The target is a toxin from Nitrosomonas.

Target sequence: MSSPNSYELIITNPARDDLEAIAVYSFIKWGEELTTKYTEELYETITNIANNPETGKSRYGVPRVIKGCKSGRHVVFYRIAGQTIFIIRVLHETMDHGRHF

Starting nanobody, numbered sequentially along the chain: EVQLVESGGGLVQPGGSLRLSCAASGVTFSGNTVGWFRQAPGKGREFVATHSEYSSGDRTNYADSVKGRFTISRDNAGNSVYLQMNSLRAEDTAVYYCLFLPVEGAPPPGIYLYWGQGTQVTVSS

Predicted complex (target, then binder):
């Protein structure tokens, strides 16, 4: 018996691009240790979205179907379609998020 | 254990070319992101290039300072990544490191970075 809160998680190609760029940038600037900690925190946020998708917030200028959860200096953007959660983008908090949708 | 071994560095005159290679063991490059960064003496790390594989196609990214001069490529059968460096300049002098970013799925998720011992490139008259 599956639960209504049992969601499949899909990281879209643009979100993978975002996550990899964050990892490379962080490594260049801060080195391996801090980067590992930061990316693990990002992925924990992503996992928590799959478990509790209602915790995300709507953001001004972003389509209403897309929710955001903050992790460190970034926001993880996602939407729900049926029993699947799509991680759409992972954008720095200072970006104009509306331009990326 | 993950090992990345760079080779192909050397001394070259300005305007010359070199091709760097990186061979991996303990991991598989296919389906994952590979790349290069460099570090000149007394300076910070500098991004050079990445090559990412997706089922829908591949992506490459280059630092602005190397665009049009450097080309990243890979050979998944040989578990290797390459950097073709043309029109070399004194400013390209650095130790070049191979970079590997396996994306582990959830759970436990994370992006871990691996890099090798480096190969020296010296561009000098």
């Amino acid at each position: 018996m599956s639960s209504p809160n049992s969601y499949e998680l899909i990281i879209t190609n643009p979100a993978r691009d975002d996550l990899e760029a964050i990892a490379v940038y962080s490594f260049i600037k801060w080195g391996e240790e801090l980067t590992t900690k930061y990316t693990e925190e990002l992925y924990e946020t992503i996992t928590n979205i799959a478990n509790n998708p209602e915790t995300g917030k709507s953001r001004y200028g972003v389509p209403r179907v897309i929710k955001g959860c903050k992790s460190g200096r970034h926001v993880v953007f996602y939407r729900i379609a049926g029993q699947t959660i799509f991680i759409i983008r992972v954008l720095h908090e200072t970006m104009d998020h509306g331009r990326h949708f | 254990e993950v090992q990345l071994v760079e080779s192909g560095g050397g001394l070259v005159q300005p305007g010359g070319s070199l091709r760097l290679s990186c061979a991996a063991s303990g991991v598989t490059f296919s389906g994952n992101t590979v790349g290069w960064f460099r570090q000149a003496p007394g300076k910070g790390r500098e991004f050079v290039a990445t090559h990412s594989e997706y089922s829908s196609g591949d992506r490459t990214n280059y630092a602005d300072s190397v665009k049009g001069r450097f080309t990243i490529s890979r050979d998944n059968a040989g578990n290797s990544v390459y950097l073709q460096m043309n029109s070399l300049r004194a400013e390209d002098t650095a130790v070049y490191y191979c970079l590997f970013l396996p994306v582990e799925g959830a759970p436990p998720p994370g992006i871990y970075l691996y890099w090798g011992q480096g190969t020296q490139v010296t561009v000098s008259s």

All structures and binding effects described here are computed predictions, not measurements.

The first mutant is L113V, in the nanobody's CDR3, where Leu113 rests against the target's Ala23 and Phe27. In what direction, if any, would it move predicted binding? Upward. Val113 keeps Phe27 and trades Ala23 for Glu32, and the pose shifts. The nanobody's Arg45 leaves the target, while its Asn32 and Thr33 gain hydrogen bonds to the target's Arg16 and Glu20. The shorter side chain may let CDR1 settle more closely. This mutant becomes the current lead.

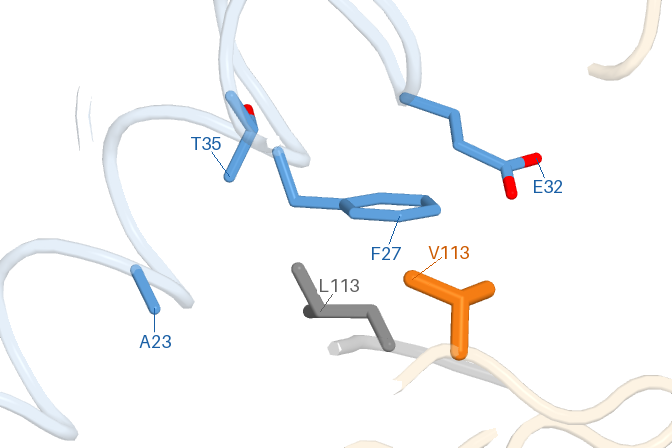
L113V beside the target's Ala23, Phe27, Glu32 and Thr35, with the old side chain gray, the new one orange and the target's residues blue. Throughout, dashed lines are the polar contacts of just the one model drawn; some don't hold up in repeat predictions, and the text doesn't count them.

Now take S52M/L101I/E104I. Ser52 in CDR2 grazes the target's Glu20 and Val24. In CDR3, Leu101 lies against Ala23, Val24 and Phe27, and Glu104 brushes Tyr43. Assuming this mutant were built, would it beat the current lead? Probably not; it is predicted to fall far short. Met52 meets Val24 and Ile104 reaches Leu19 and Thr39, but Ile101 keeps only Phe27, and CDR1 loses hydrogen bonds to Arg16 and Glu20. Those losses may outweigh the new packing, though no single mutation can be blamed.

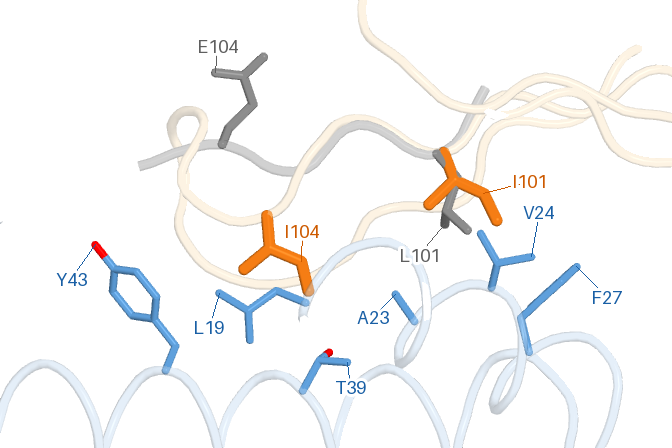
L101I and E104I near the target's Leu19, Ala23, Val24, Phe27, Thr39 and Tyr43.

I111T changes a CDR3 isoleucine that nestles among the target's Ala23, Thr39 and Tyr43. Is predicted binding diminished? Yes, diminished. Thr111 gives up that packing and makes a backbone hydrogen bond to the target's Thr36. With the surrounding loop as it is, that bond seems poor compensation for the lost nonpolar contact.

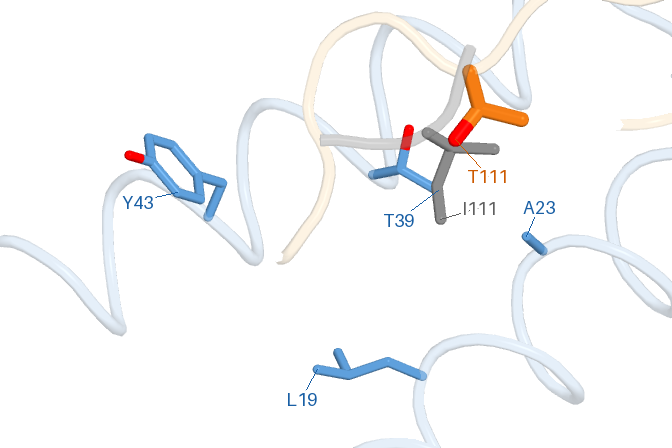
I111T with the target's Leu19, Ala23, Thr39 and Tyr43.

L101F puts an aromatic ring in place of the leucine touching the target's Ala23, Val24 and Phe27. Would you call that a gain or a loss for binding? Seemingly a loss, and the prediction is for a large one. Phe101 keeps Ala23 and Val24 but loses Phe27. The pose shifts, restoring some framework contacts while breaking the hydrogen bonds that the nanobody's Asn32 and Thr33 gained earlier. The ring probably fits this space less well than leucine.

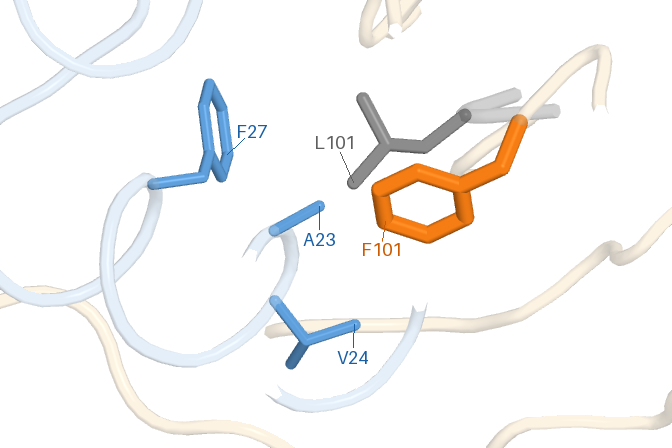
L101F facing the target's Ala23, Val24 and Phe27.

In CDR1, Thr33 hydrogen-bonds to the target's Glu20 and touches Val24. Which way, if any, would T33W move predicted binding? Sharply downward. The mutant has no reliable modelled pose, so there are no new contacts to read. A plausible explanation is that tryptophan is too large for a site where a small hydroxyl-bearing side chain sits close to the target's helix.

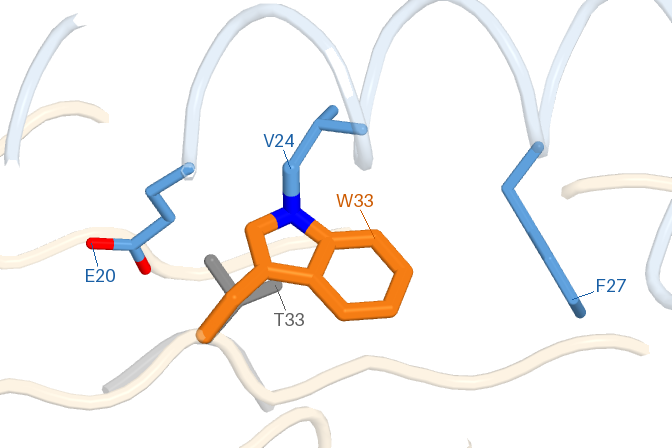
T33W alongside the target's Glu20, Val24 and Phe27.

Tyr54 in CDR2 lies across the target's Asp17, Glu20 and Ala21. If Y54K were built, would it outdo the current lead? Probably not; it is expected to trail by a wide margin. Lys54 touches only Asp17 and forms no salt bridge, despite the acidic surroundings. The nanobody's Ser55 loses the target's Asn13, and Ser56 loses its hydrogen bonds to Asp17. The broad ring apparently supports this loop in a way that a flexible, charged chain does not.

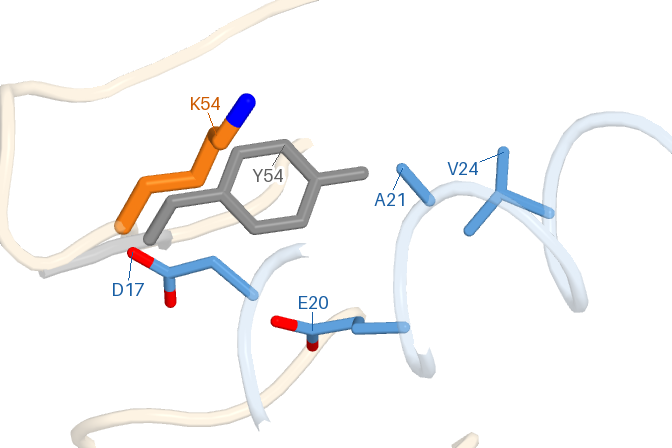
Y54K with the target's Asp17, Glu20, Ala21 and Val24.

Pro109 in CDR3 only skims the target's Tyr43. Does P109L diminish predicted binding? No, it is undiminished, though no better either. Leu109 makes fuller contact with Tyr43, but that alone seems too little to matter. The current lead still carries only L113V.

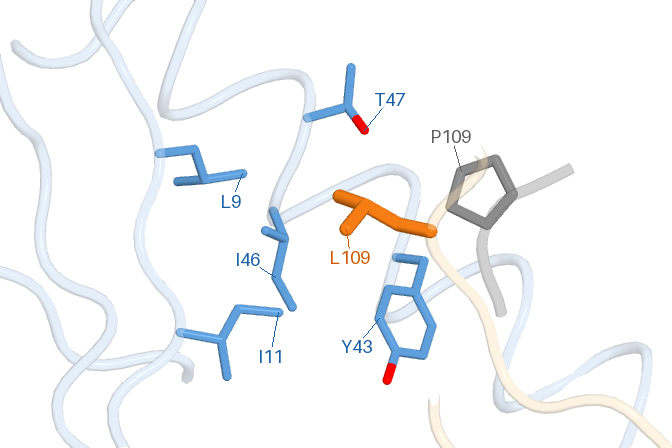
P109L near the target's Leu9, Ile11, Tyr43, Ile46 and Thr47.

N32T/Y54I/V103H touches all three CDRs. The nanobody's Asn32 hydrogen-bonds to the target's Arg16, and Tyr54 covers Asp17, Glu20 and Ala21. Val103 contacts Arg16 and Glu20, with a backbone hydrogen bond to the arginine. Is this mutant a gain or a loss, in your view? Seemingly a heavy loss in predicted binding. No dependable pose emerges. Disturbing several contacts on the same stretch of helix may be too much, but the mutations' separate effects are unknown.

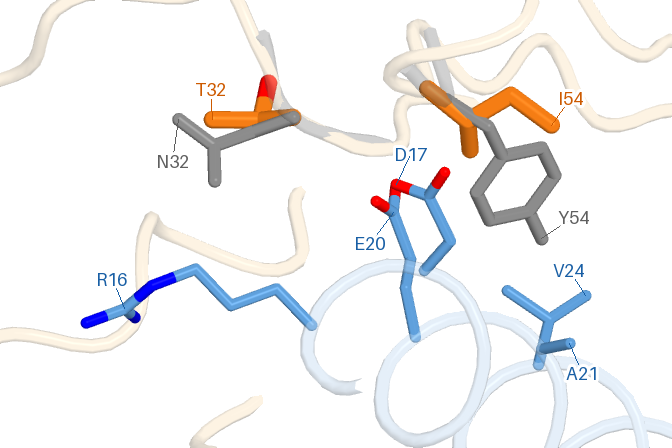
Y54I and N32T near the target's Arg16, Asp17, Glu20, Ala21 and Val24.

Y54T puts a small polar residue in place of the ring spanning the target's Asp17, Glu20 and Ala21. Where would that send predicted binding? Downward. Thr54 reaches only Asp17, and the nanobody's Ser56 again loses its hydrogen bonds to that aspartate. Threonine retains a hydroxyl, so what is missing is more likely tyrosine's reach and flat surface.

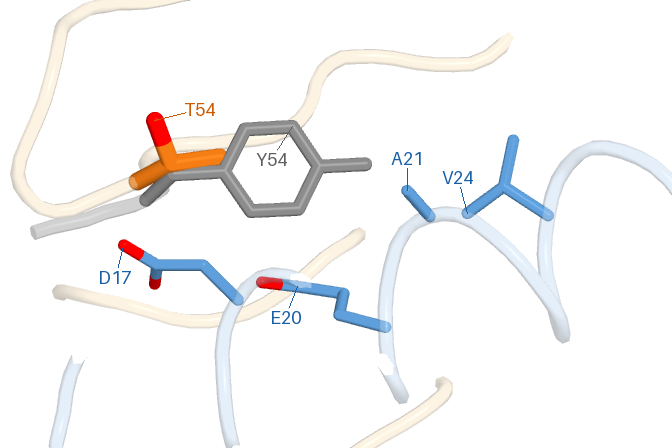
Y54T with the target's Asp17, Glu20, Ala21 and Val24.

At the base of CDR3, Leu99 leans on the target's Phe27. Supposing L99K were made, would it bind better than the current lead? Probably not; the prediction puts it far behind. Lys99 keeps Phe27 and even forms a salt bridge with the target's Glu32. However, the nanobody's Leu101 and Ile111 both lose Ala23, and Val103 loses its backbone hydrogen bond to Arg16. The new charge pair seems to come at the expense of the rest of the loop's fit.

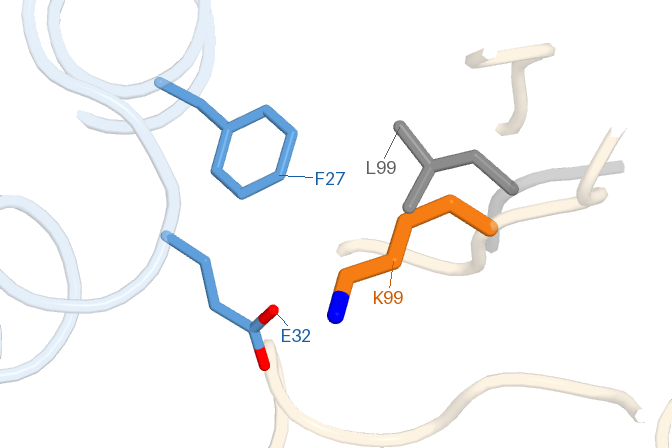
L99K beside the target's Phe27 and Glu32.

T33Y returns to the CDR1 threonine that hydrogen-bonds to the target's Glu20 and touches Val24. Is binding expected to diminish? Yes, severely. As with tryptophan, the mutant cannot be placed on the target with any certainty. Tyrosine has a hydroxyl too, but carries it at the far end of a ring, and both results suggest that this position has little room.

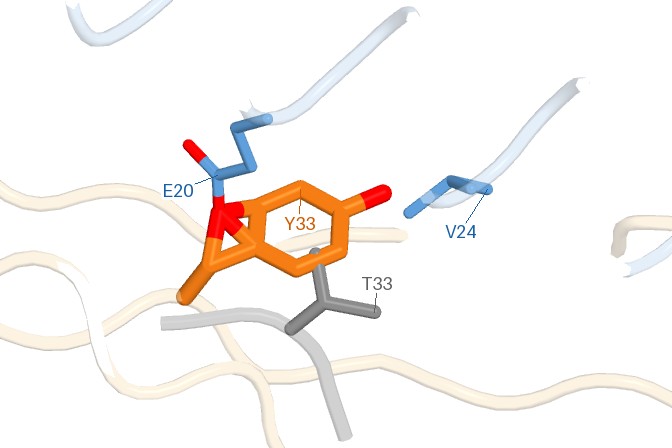
T33Y next to the target's Glu20 and Val24.

Consider E104P/P109L/I111T, all in CDR3. Glu104 and Pro109 each make only glancing contact with the target's Tyr43, while Ile111 sits among Ala23, Thr39 and Tyr43. Would you judge this a gain or a loss? Seemingly a gain in predicted binding, and it becomes the current lead. Pro104 rests on Tyr43, and Leu109 reaches a hydrophobic patch formed by the target's Ile11, Tyr43 and Ile46. Thr111 touches Thr36 and hydrogen-bonds to Thr39 and Glu40.

Recall that I111T alone was predicted to hurt and P109L alone to change little. Proline may shape the loop so that both residues find better partners, but E104P is not tested alone, so the credit belongs to the combination.

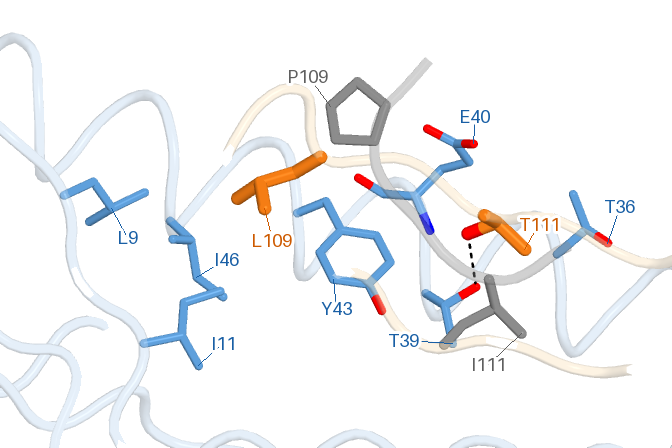
I111T and P109L among the target's Leu9, Ile11, Thr36, Thr39, Glu40, Tyr43 and Ile46.

In this new lead, Tyr54 still covers the target's Asp17, Glu20 and Ala21. In what direction, if any, would Y54D move predicted binding? Steeply downward. The modelling yields no trustworthy pose. Like lysine and threonine, aspartate lacks the ring, and it probably adds repulsion from the target's two nearby carboxylates.

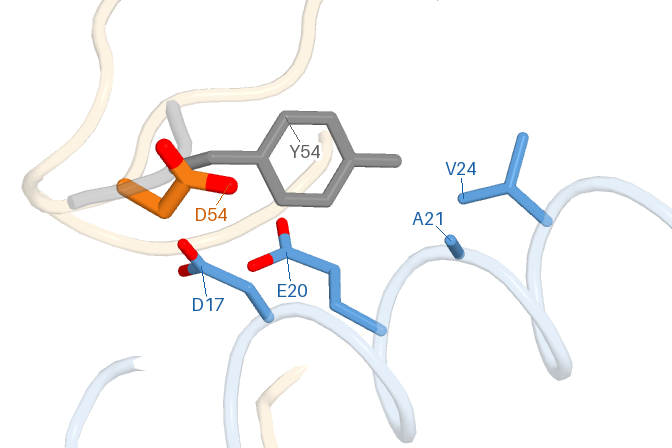
Y54D, laid onto the earlier design's pose, with the target's Asp17, Glu20, Ala21 and Val24.

L101P again replaces the CDR3 leucine that meets the target's Ala23, Val24 and Phe27. Were it built, would it beat the current lead? Probably not; it is predicted to bind far less well. Pro101 makes no lasting contact, and the pose shifts. The nanobody's Val103 loses Leu19 and its backbone bond to Arg16, while Ser56 loses a hydrogen bond to Asp17. Proline's short reach and constrained backbone probably both count, and, as with phenylalanine, contact with Phe27 is lost.

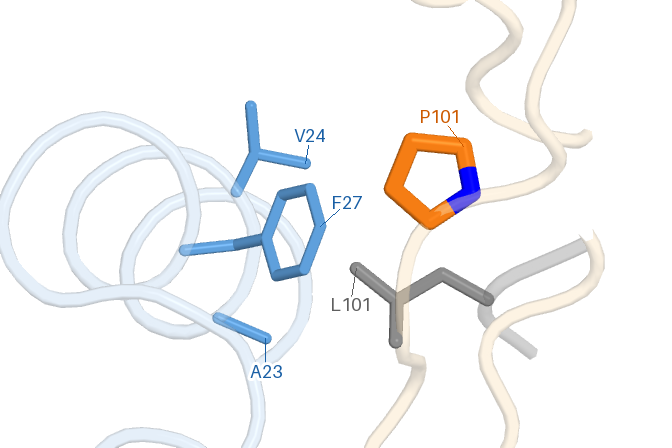
L101P facing the target's Ala23, Val24 and Phe27.

Gly110 in CDR3 lightly brushes the target's Glu40 and Tyr43. Is predicted binding diminished in G110D? Yes, it is. Asp110 finds no consistent partner, and the neighboring Thr111 loses its packing against Glu40. A negative charge near that glutamate may push this part of the loop away.

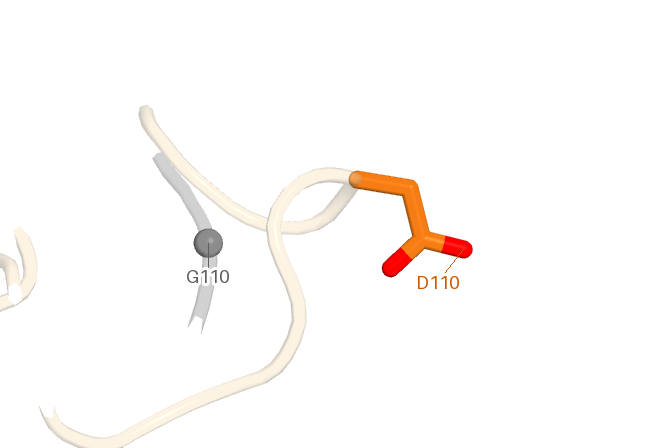
G110D, with the old binder laid onto the new pose and no target residue close enough to be drawn.

Pro102 in CDR3 has no regular contact with the target. What do you make of P102R, a gain or a loss? Seemingly a gain, by prediction, and it is carried forward as the current lead. Arg102 has no regular contact either. The nanobody's Thr111 gains a hydrogen bond to the target's Tyr43, while Leu101 loses Ala23 and Val24, and Pro107 loses Leu9. These contacts do not clearly explain the improvement, though replacing proline may let the loop rearrange.

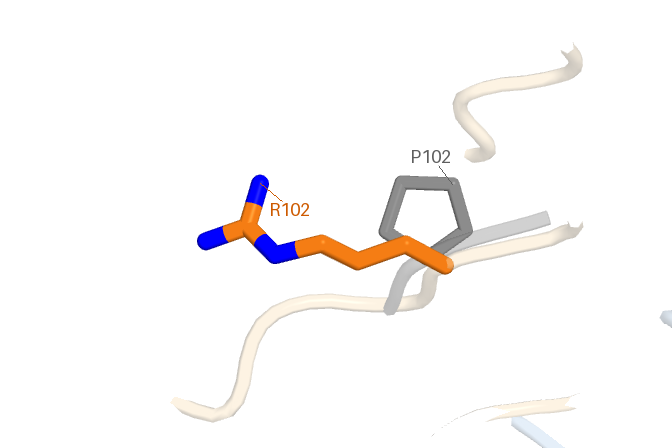
P102R, with no target residue close enough to be drawn.

The backbone of the nanobody's Gly110 now hydrogen-bonds to the target's Tyr43. Which way, if any, would G110T move predicted binding? Neither way; it stays about put. Thr110 only grazes Tyr43, but the nanobody's Leu101 regains Ala23 and Val24, and Val103 gains packing against Arg16. These changes may roughly cancel. Set beside G110D, this suggests that the position tolerates a small neutral side chain better than an acidic one. Gly110 stays.

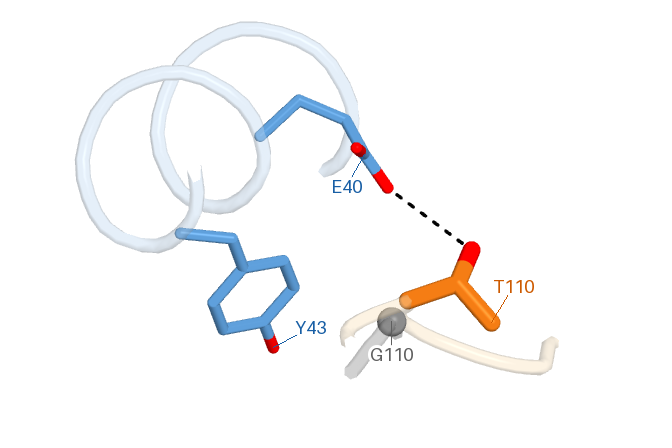
G110T near the target's Glu40 and Tyr43.

The best design overall is therefore P102R/E104P/P109L/I111T/L113V. It is predicted to bind far better than the starting nanobody, with a confidently modelled interface.

Final sequence: EVQLVESGGGLVQPGGSLRLSCAASGVTFSGNTVGWFRQAPGKGREFVATHSEYSSGDRTNYADSVKGRFTISRDNAGNSVYLQMNSLRAEDTAVYYCLFLRVPGAPPLGTYVYWGQGTQVTVSS

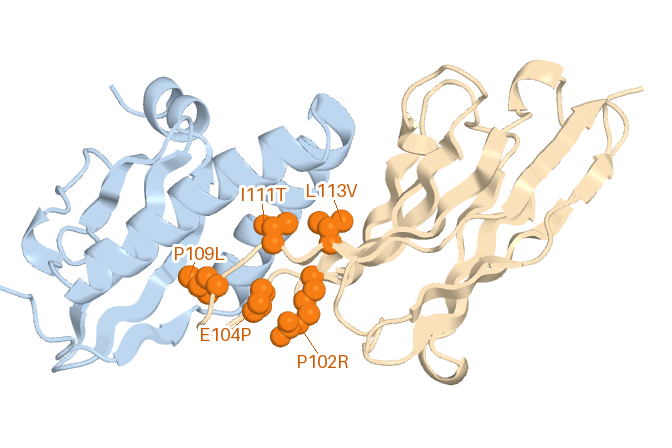
The whole final complex, with the target pale blue, the binder pale orange and the side chains that differ from the start as orange spheres.

So what does this target want from a binder? Along its polar helical stretch of Arg16, Asp17 and Glu20, the predictions favor close hydrogen bonding from the nanobody's Gly31, Asn32, Thr33, Ser55, Ser56 and the backbone of Val103. They favor a small threonine at position 33 and tyrosine's broad ring at 54. Around the target's Phe27, they favor moderately sized aliphatic side chains, namely Leu99, Leu101 and Val113, alongside the framework's Phe37 and Trp115. At the target's Thr39, Tyr43 and Ile46, they favor a hydrophobic Leu109 and a hydrogen-bonding Thr111, introduced together with Pro104, in a loop that also benefits from Arg102.

The predictions argue against large aromatics at binder position 33, phenylalanine or proline at 101, lysine at 99, aspartate at 110 and giving up the ring at 54. They favor keeping each loop well seated over adding an isolated charge pair or hydrophobic contact.